Nanobody design against a Parcubacteria nucleotidyl transferase domain protein

The nanobody covers a patch of strands and neighbouring helices on a polymerase nucleotidyl transferase domain-containing protein from the Parcubacteria group. This surface offers exposed backbone for hydrogen bonding, several nonpolar side chains and a scattering of charges. All structures and changes in binding described here come from computation, and none has been measured.

Target sequence: MSEKEKTSQIIKETLIKNGADFVALFGSFARGNEKAGSDVDILVNFKKPISLFDHAGIEIDLENKTGRKVDLVTEKSLSKYMRPFIMNELVTLYEGR

Starting nanobody, numbered sequentially rather than by an antibody scheme: QVQLQESGGGLVQPGGSLRLSCAASGFTVSDHTMSWVRQAPGEGREWVSSIRGNSGKTYYADSVKGRFTIARDNVKNTLYLLMDSLKSDDTAVYYCAKPATYYPGVEPRTYWGQGTQVTVSS

The predicted pose of the binder on its target:
């Protein structure tokens, strides 16, 4: 299993446990040009609203498990200026039923 | 084999309406996020709208919000873009896309249709 596959599986499992109903990658991981030190950019939606403390806790947990800096962006917080660019490059990890 | 085939484009006057269709085969449309993306002459691709898989939540670029509606028909396995109040700035080739989905052991890739031309002119 490649490092990208391991990282993707960790992200998927962790976020599902935390109530996510949609998880996708964007940025260098989505484009396939990530480097050893690259951040992981994640677009997520949670079924229930989460607090800022929960959000930060999930980011820290993901960073500990993946060994990489994580930028965890909720769909609600996605800037309208960035949305067109991000939506063009998503790689979906999980789509809940 | 994933295939996407767009239709419904054409020439319309400003203020007019069109319905674009994207017939999908090789996968179930309602299981995946689906998108419409457009490309005007000499421009890069511009995301237009998406609909999430099972939830059906919809998203729109600010430039089309309130005028365009993304929809799907699960019986026909078809994605739609209902376009109202068309403007000259909407002139472009419109593509439907199945964004890349991660599966263990499979390299993710985006699938595109061939595109359908929409031209809005007076």
């Amino acid at each position: 299993m490649s490092e990208k596959e391991k990282t993707s599986q960790i992200i998927k499992e962790t976020l599902i446990k935390n109530g996510a109903d949609f998880v996708a990658l964007f940025g260098s991981f989505a484009r396939g040009n990530e480097k050893a030190g690259s951040d992981v950019d994640i677009l997520v939606n949670f079924k229930k609203p989460i607090s800022l403390f929960d959000h930060a806790g999930i980011e820290i947990d993901l960073e500990n498990k993946t060994g990489r800096k994580v930028d965890l962006v909720t769909e609600k917080s996605l800037s309208k200026y960035m949305r067109p660019f991000i939506m063009n490059e998503l790689v979906t990890l999980y789509e809940g039923r | 084999q994933v295939q996407l085939q767009e239709s419904g484009g054409g020439l319309v006057q400003p203020g007019g309406s069109l319905r674009l269709s994207c017939a999908a085969s090789g996968f179930t449309v309602s299981d995946h996020t689906m998108s419409w993306v457009r490309q005007a002459p000499g421009e890069g691709r511009e995301w237009v709208s998406s609909i999430r898989g099972n939830s059906g939540k919809t998203y729109y670029a600010d430039s089309v919000k309130g005028r365009f509606t993304i929809a799907r028909d699960n019986v026909k396995n078809t994605l739609y873009l209902l376009m109202d109040s068309l403007k000259s700035d909407d002139t472009a080739v419109y593509y439907c896309a199945k964004p890349a989905t991660y599966y263990p052991g499979v390299e993710p890739r985006t699938y595109w249709g061939q595109g359908t031309q929409v031209t809005v002119s007076s």

In the starting model, binder Ala100 and Tyr102 in CDR3 form backbone hydrogen bonds with target Thr92. In CDR2, Arg52 and Tyr59 engage target Glu75, and Gly53 bonds to target Glu95. CDR1 reaches target Glu95 and Arg97, while framework Trp47 lies against the target helix bearing Arg83, Pro84, Met87 and Asn88. Each mutant is built from and compared with the current lead, initially this design.

The first mutant is V106M, at a CDR3 valine with no lasting target contact. Computed binding is essentially unchanged, and the swap is not kept. Methionine finds no partner either, which probably explains why its extra length matters so little.

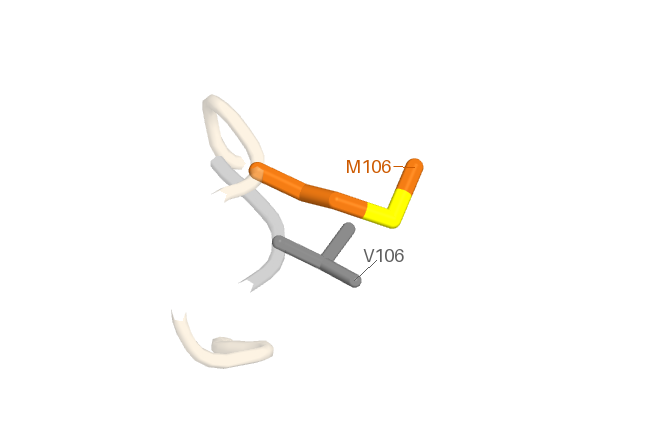
V106M, with the old side chain gray and the new one orange; target residues, blue in close-ups, are too distant to appear here. These views use one predicted model apiece and draw its polar contacts as dashes; the text counts only contacts that most of the models share.

R52E+E107D changes binder Arg52, which rests on target Phe22 and forms a salt bridge with Glu75, and binder Glu107, which has no steady partner. The pair is predicted to destabilize the complex and is dropped. No reliable binding arrangement emerges. Placing an acid where arginine paired with target Glu75 is a likely cause, though the swaps are not tested separately.

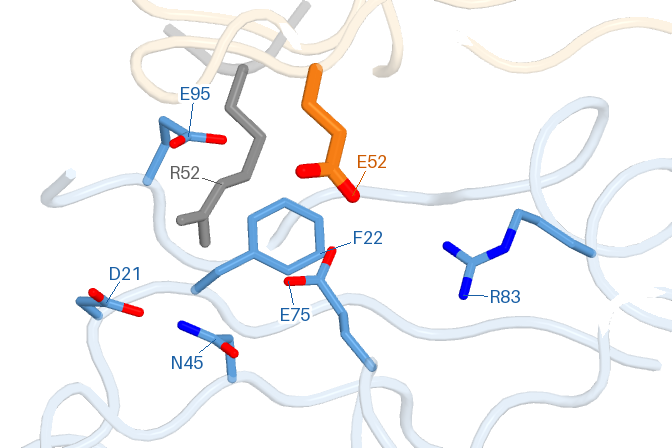
R52E among target Asp21, Phe22, Asn45, Glu75, Arg83 and Glu95.

P99L replaces a CDR3 proline that only grazes target Leu90. Computed binding goes up, and this becomes the current lead. Leucine makes light contact with target Met87, Asn88 and Leu90. The bonding around target Glu95 also shifts: binder Arg52 gains a salt bridge to it, binder Asn54 bonds to it instead of target Gly96, and binder Thr33 loses its hydrogen bonds to it. The benefit may come from leucine's longer nonpolar reach, from a small resettling of the nanobody, or both.

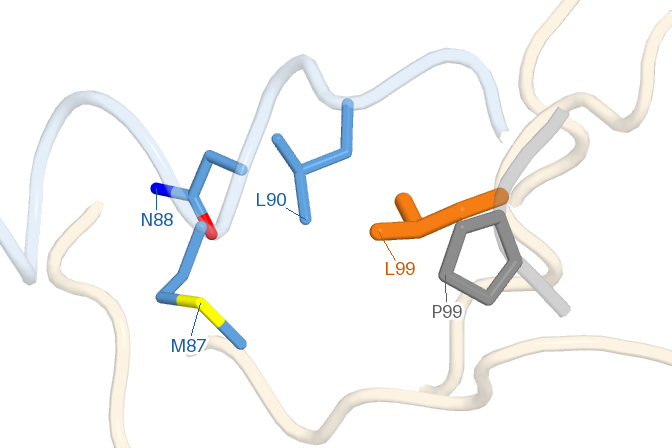
P99L beside target Met87, Asn88 and Leu90.

G105T adds a side chain to a CDR3 glycine whose backbone hydrogen-bonds to target Glu5. The predicted loss is large, and the current lead stands. The mutant cannot be placed on the target with confidence. Glycine allows backbone angles that a branched residue resists, so threonine may distort the loop or simply lack room.

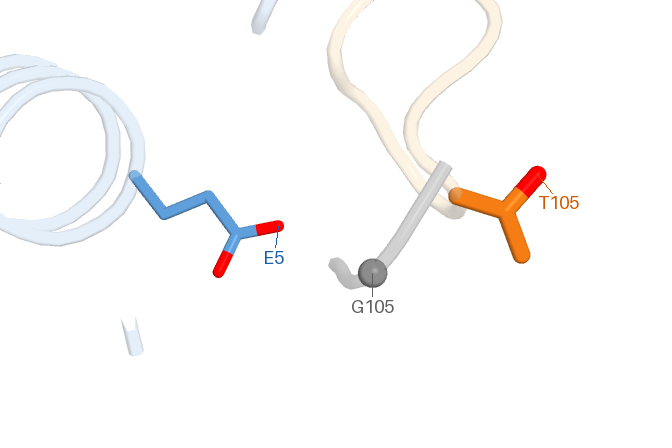
G105T overlaid on the current lead's pose, near target Glu5.

A100I+P104V alters binder Ala100, which sits against target Val91 and pairs with the Thr92 backbone, and binder Pro104, which brushes target Glu5. The mutant is far inferior by the score and is discarded. Its position on the target is uncertain. Isoleucine might crowd the backbone pairing, or losing proline might loosen the loop.

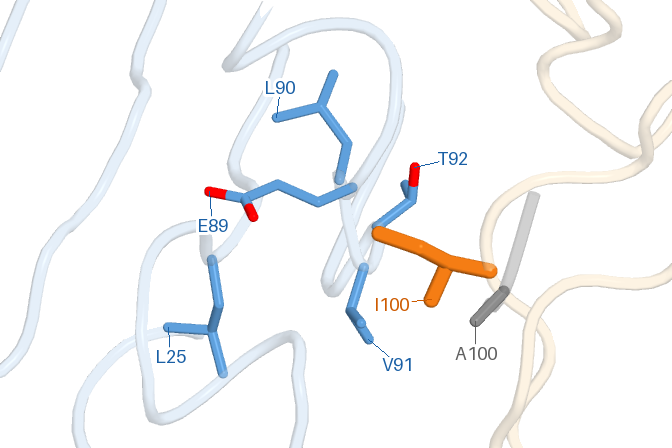
A100I overlaid on the current lead's pose, with target Leu25, Glu89, Leu90, Val91 and Thr92.

R52E+G53H changes adjacent CDR2 residues. Arg52 now contacts target Phe22 and bridges Glu75 and Glu95, while the binder's Gly53 backbone bonds to that same Glu95. Computed binding goes down sharply, and neither swap is kept. There is no dependable model of the complex. Charge repulsion would fit both mutants containing R52E, although histidine may add crowding of its own.

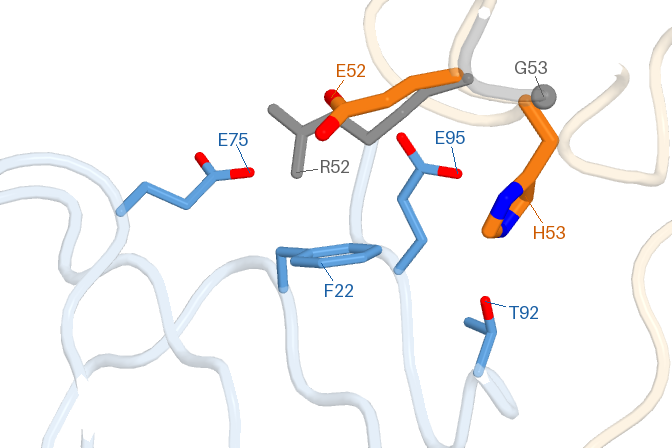
R52E+G53H overlaid on the current lead's pose, with target Phe22, Glu75, Thr92 and Glu95.

A100Y puts an aromatic ring in place of the binder's small alanine at target Val91 and Thr92. It is predicted to destabilize the complex greatly and is set aside. Tyrosine retains both contacts, and binder Leu99 and Thr101 settle against target Leu90 and Thr92, but binder Pro108 loses its contact with target Val91. The ring may displace that part of CDR3, though the contacts alone hardly explain so large a loss.

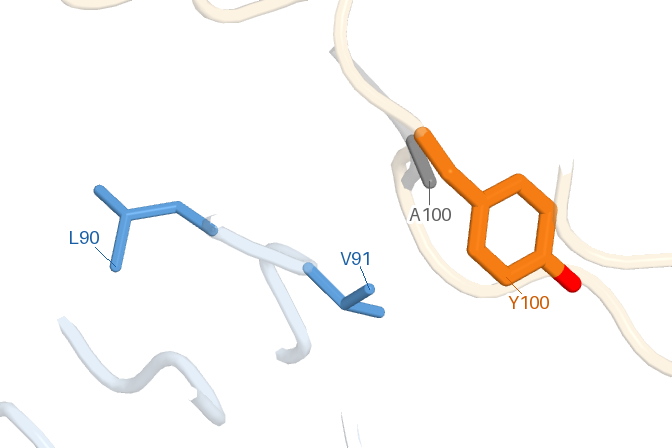
A100Y next to target Leu90 and Val91.

S50A+E107F changes two marginal contacts, binder Ser50 near target Met87 and binder Glu107 near target Lys4. The result is a predicted loss, so the current lead stays. Ala50 still skims target Met87, and Phe107 finds no stable partner. Binder Tyr102 and Gly105 both lose hold of target Glu5, suggesting a shift in CDR3 that cannot be assigned to either swap alone.

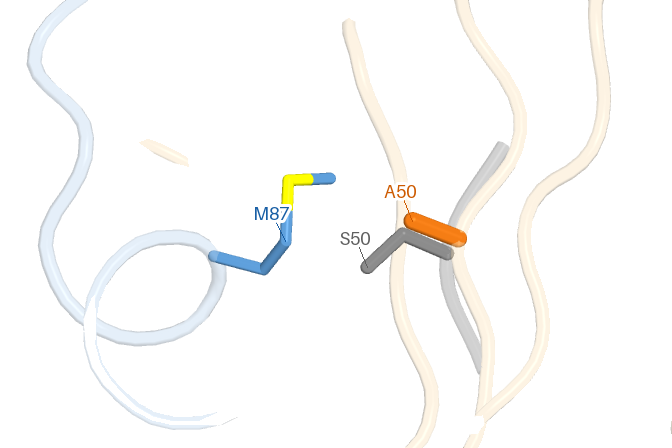
S50A beside target Met87.

V106I enlarges a binder valine that now lies just within reach of target Glu5. The mutant is level with the current lead by the score and is not adopted. Isoleucine makes the same faint contact. Together with V106M, this suggests that the side chain here contributes little to the interface.

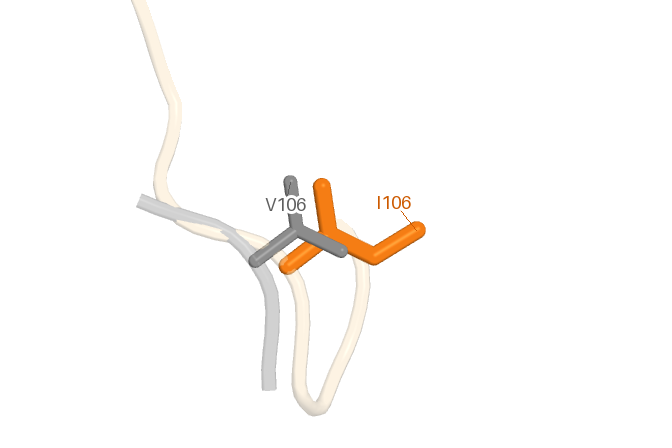
V106I, with no target residue near enough to draw.

S55H+T101E replaces binder Ser55, which hydrogen-bonds to target Glu95 through both backbone and side chain, and binder Thr101, which lightly touches target Thr92. Computed binding falls steeply, and the pair is rejected. His55 merely grazes target Asp21, while binder Glu101 brings a negative charge close to target Glu95. That glutamate loses its salt bridge with binder Arg52 and a hydrogen bond with Asn54. Binder Thr33 regains a bond to it and Leu99 meets target Leu90, but repulsion and the disturbed CDR2 network plausibly outweigh these additions.

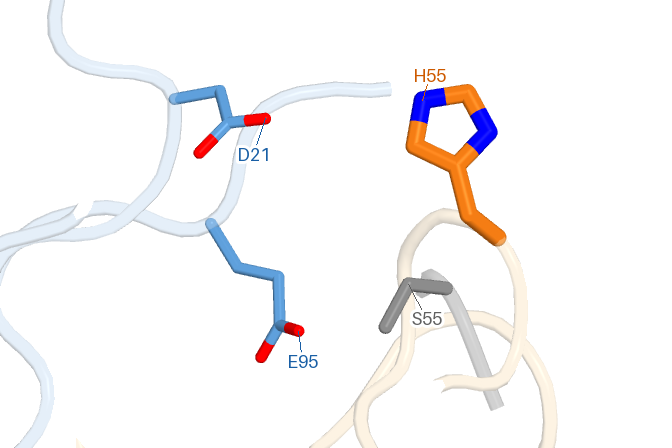
S55H with target Asp21 and Glu95.

S35E+A100G changes CDR1 Ser35, at the fringe of target Met87, and removes the binder's Ala100 methyl group from target Val91. A large predicted loss follows, and both swaps are dropped. No trustworthy placement is found. Glutamate may be costly to bury near methionine, and glycine may slacken the segment paired with target Thr92.

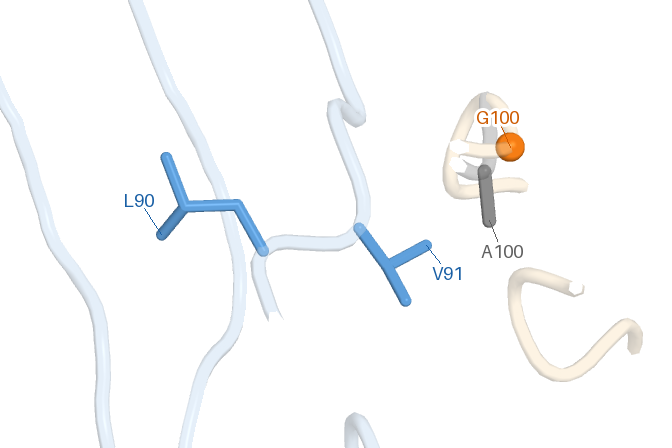
A100G overlaid on the current lead's pose, by target Leu90 and Val91.

N54Q lengthens a CDR2 asparagine that lies against target Glu95 and hydrogen-bonds with it. Computed binding holds about steady, so asparagine stays. Glutamine keeps the packing and the bond from its own backbone, but the bond to the target backbone disappears, as does the salt bridge from binder Arg52 to target Glu95. These particular contacts seem to be dispensable or compensated.

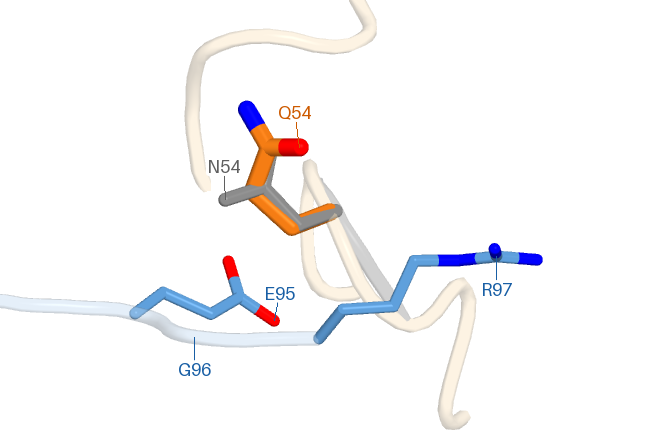
N54Q alongside target Glu95, Gly96 and Arg97.

R52L+Y102V changes binder Arg52, with its contacts to target Phe22, Glu75 and Glu95, and binder Tyr102, which lies against target Glu5, Ser8 and Leu93 and pairs with Thr92. The mutant is far inferior by the score and goes no further. Its binding geometry is unresolved. Leucine cannot form salt bridges and valine covers much less surface than tyrosine, so either swap could be responsible.

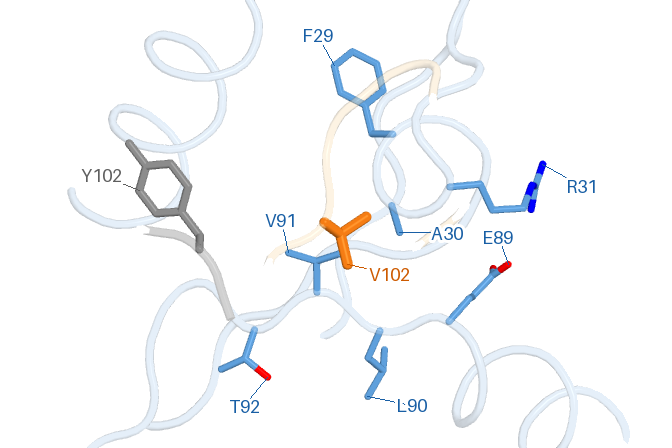
Y102V overlaid on the current lead's pose, with target residues including Phe29, Leu90, Val91 and Thr92.

L99W+G105H introduces rings at binder Leu99, lightly touching target Met87, Asn88 and Leu90, and binder Gly105, bonded to target Glu5. The pair is predicted to destabilize the complex severely and is not retained. The model gives no dependable contacts. The result resembles G105T, so losing glycine may be enough, and tryptophan's own effect remains unknown.

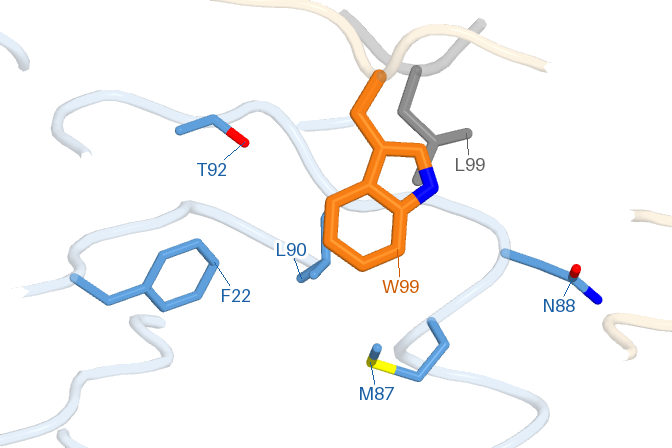
L99W among target Phe22, Met87, Asn88, Leu90 and Thr92.

L99P+A100G restores the binder's original proline near target Leu90 and trims the alanine that meets target Val91. Computed binding drops a long way, leaving the current lead in place. The nanobody has no well-defined position. Undoing P99L probably contributes, and glycine may again cost packing and rigidity, although A100G is never tested alone.

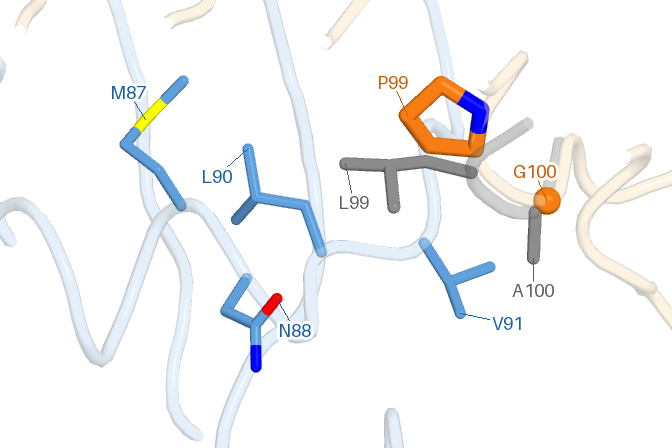
L99P+A100G with target Met87, Asn88, Leu90 and Val91.

K57R+A100P changes CDR2 Lys57, which forms a salt bridge with target Glu75, and binder Ala100 at target Val91 and Thr92. The mutant is superior by the score and becomes the current lead. Arg57 keeps the salt bridge and also lies against target Glu75. Pro100 preserves alanine's contacts, while binder Leu99 and Thr101 close onto target Leu90 and Thr92. Proline can still accept a backbone hydrogen bond through its carbonyl, and its ring may hold the loop in a suitable shape. Arginine's broader charged group may help too, so the credit cannot be divided.

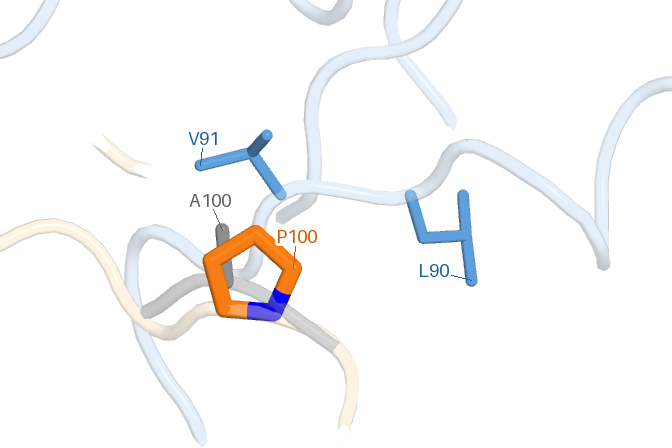
A100P next to target Leu90 and Val91.

S35R+P100V replaces binder Ser35, in glancing contact with target Met87, and the new proline at target Val91 and Thr92. The predicted loss is large, and the mutant is abandoned. No convincing complex is modelled. Arginine may be too bulky for the serine's site, while valine gives up proline's backbone restraint and adds a branch.

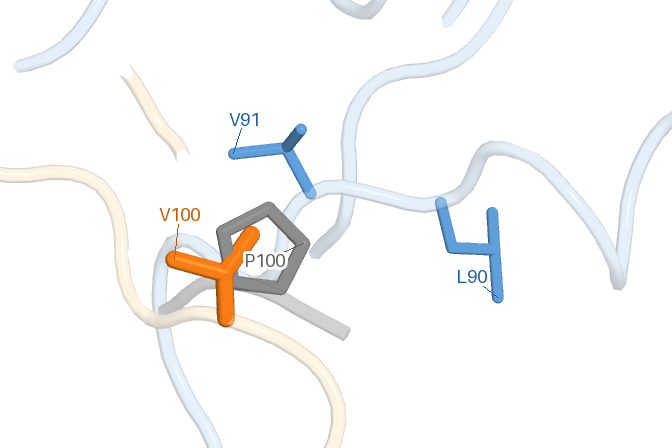
P100V next to target Leu90 and Val91.

N54Q+S55G changes binder Asn54 and Ser55, both hydrogen-bonded to target Glu95. The pair is predicted to stabilize the complex and is carried forward. Gln54 only brushes target Arg97, and Gly55 has no persistent contact, so direct contacts do not explain the gain. Since N54Q alone was neutral in an earlier lead, glycine may be easing the CDR2 turn, alone or together with glutamine.

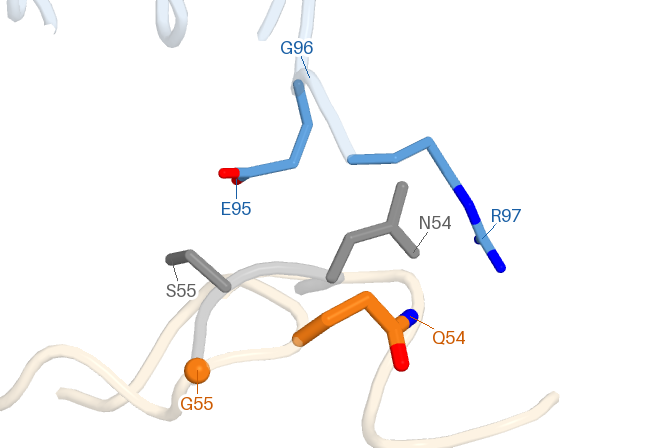
N54Q+S55G alongside target Glu95, Gly96 and Arg97.

The best design overall carries N54Q+S55G+K57R+P99L+A100P. It is far superior to the starting nanobody by the score, and its interface is modelled with confidence.

Final sequence: QVQLQESGGGLVQPGGSLRLSCAASGFTVSDHTMSWVRQAPGEGREWVSSIRGQGGRTYYADSVKGRFTIARDNVKNTLYLLMDSLKSDDTAVYYCAKLPTYYPGVEPRTYWGQGTQVTVSS

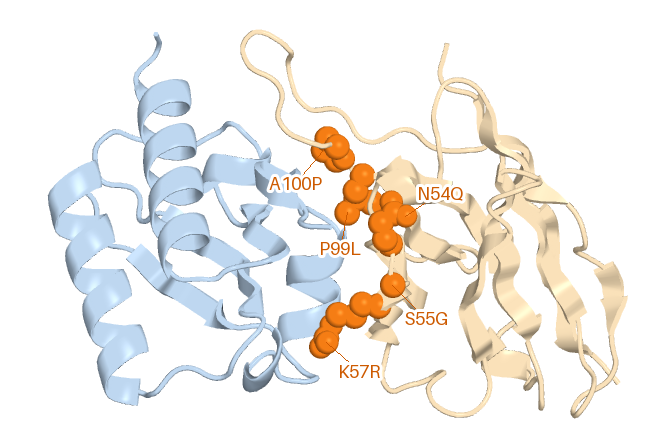
The whole final complex, with the target pale blue, the binder pale orange and the side chains that differ from the start as orange spheres.

The predictions favor a CDR3 that pairs with the backbone of target Thr92 and fits closely around it. Leucine suits binder position 99, against target Leu90. Position 100 appears to need a compact residue against target Val91, either alanine or, alongside Arg57, proline. Tyrosine there is strongly disfavored, and isoleucine, valine and glycine appear only in losing pairs. The best design also keeps binder Thr101 on target Thr92, the Tyr102 ring on target Ser8 and Leu93, Pro108 on target Val91, and Gly105 bonded to target Glu5. Binder position 106 accepts methionine or isoleucine without benefit.

In CDR2, the predictions favor positive charge facing target Glu75 and Glu95, supplied by binder Arg52 and Arg57 and supported by a hydrogen bond from Tyr59. Binder positions 54 and 55 do well as glutamine and glycine, even without hydrogen bonds to the target. Framework Trp47 covers the target helix and framework Asp62 pairs with target Lys80, though neither is varied. On these predictions, the changes to avoid are acids facing the target's glutamates, bulk at binder position 100, a side chain at 105 and, less certainly, a charged residue at 35.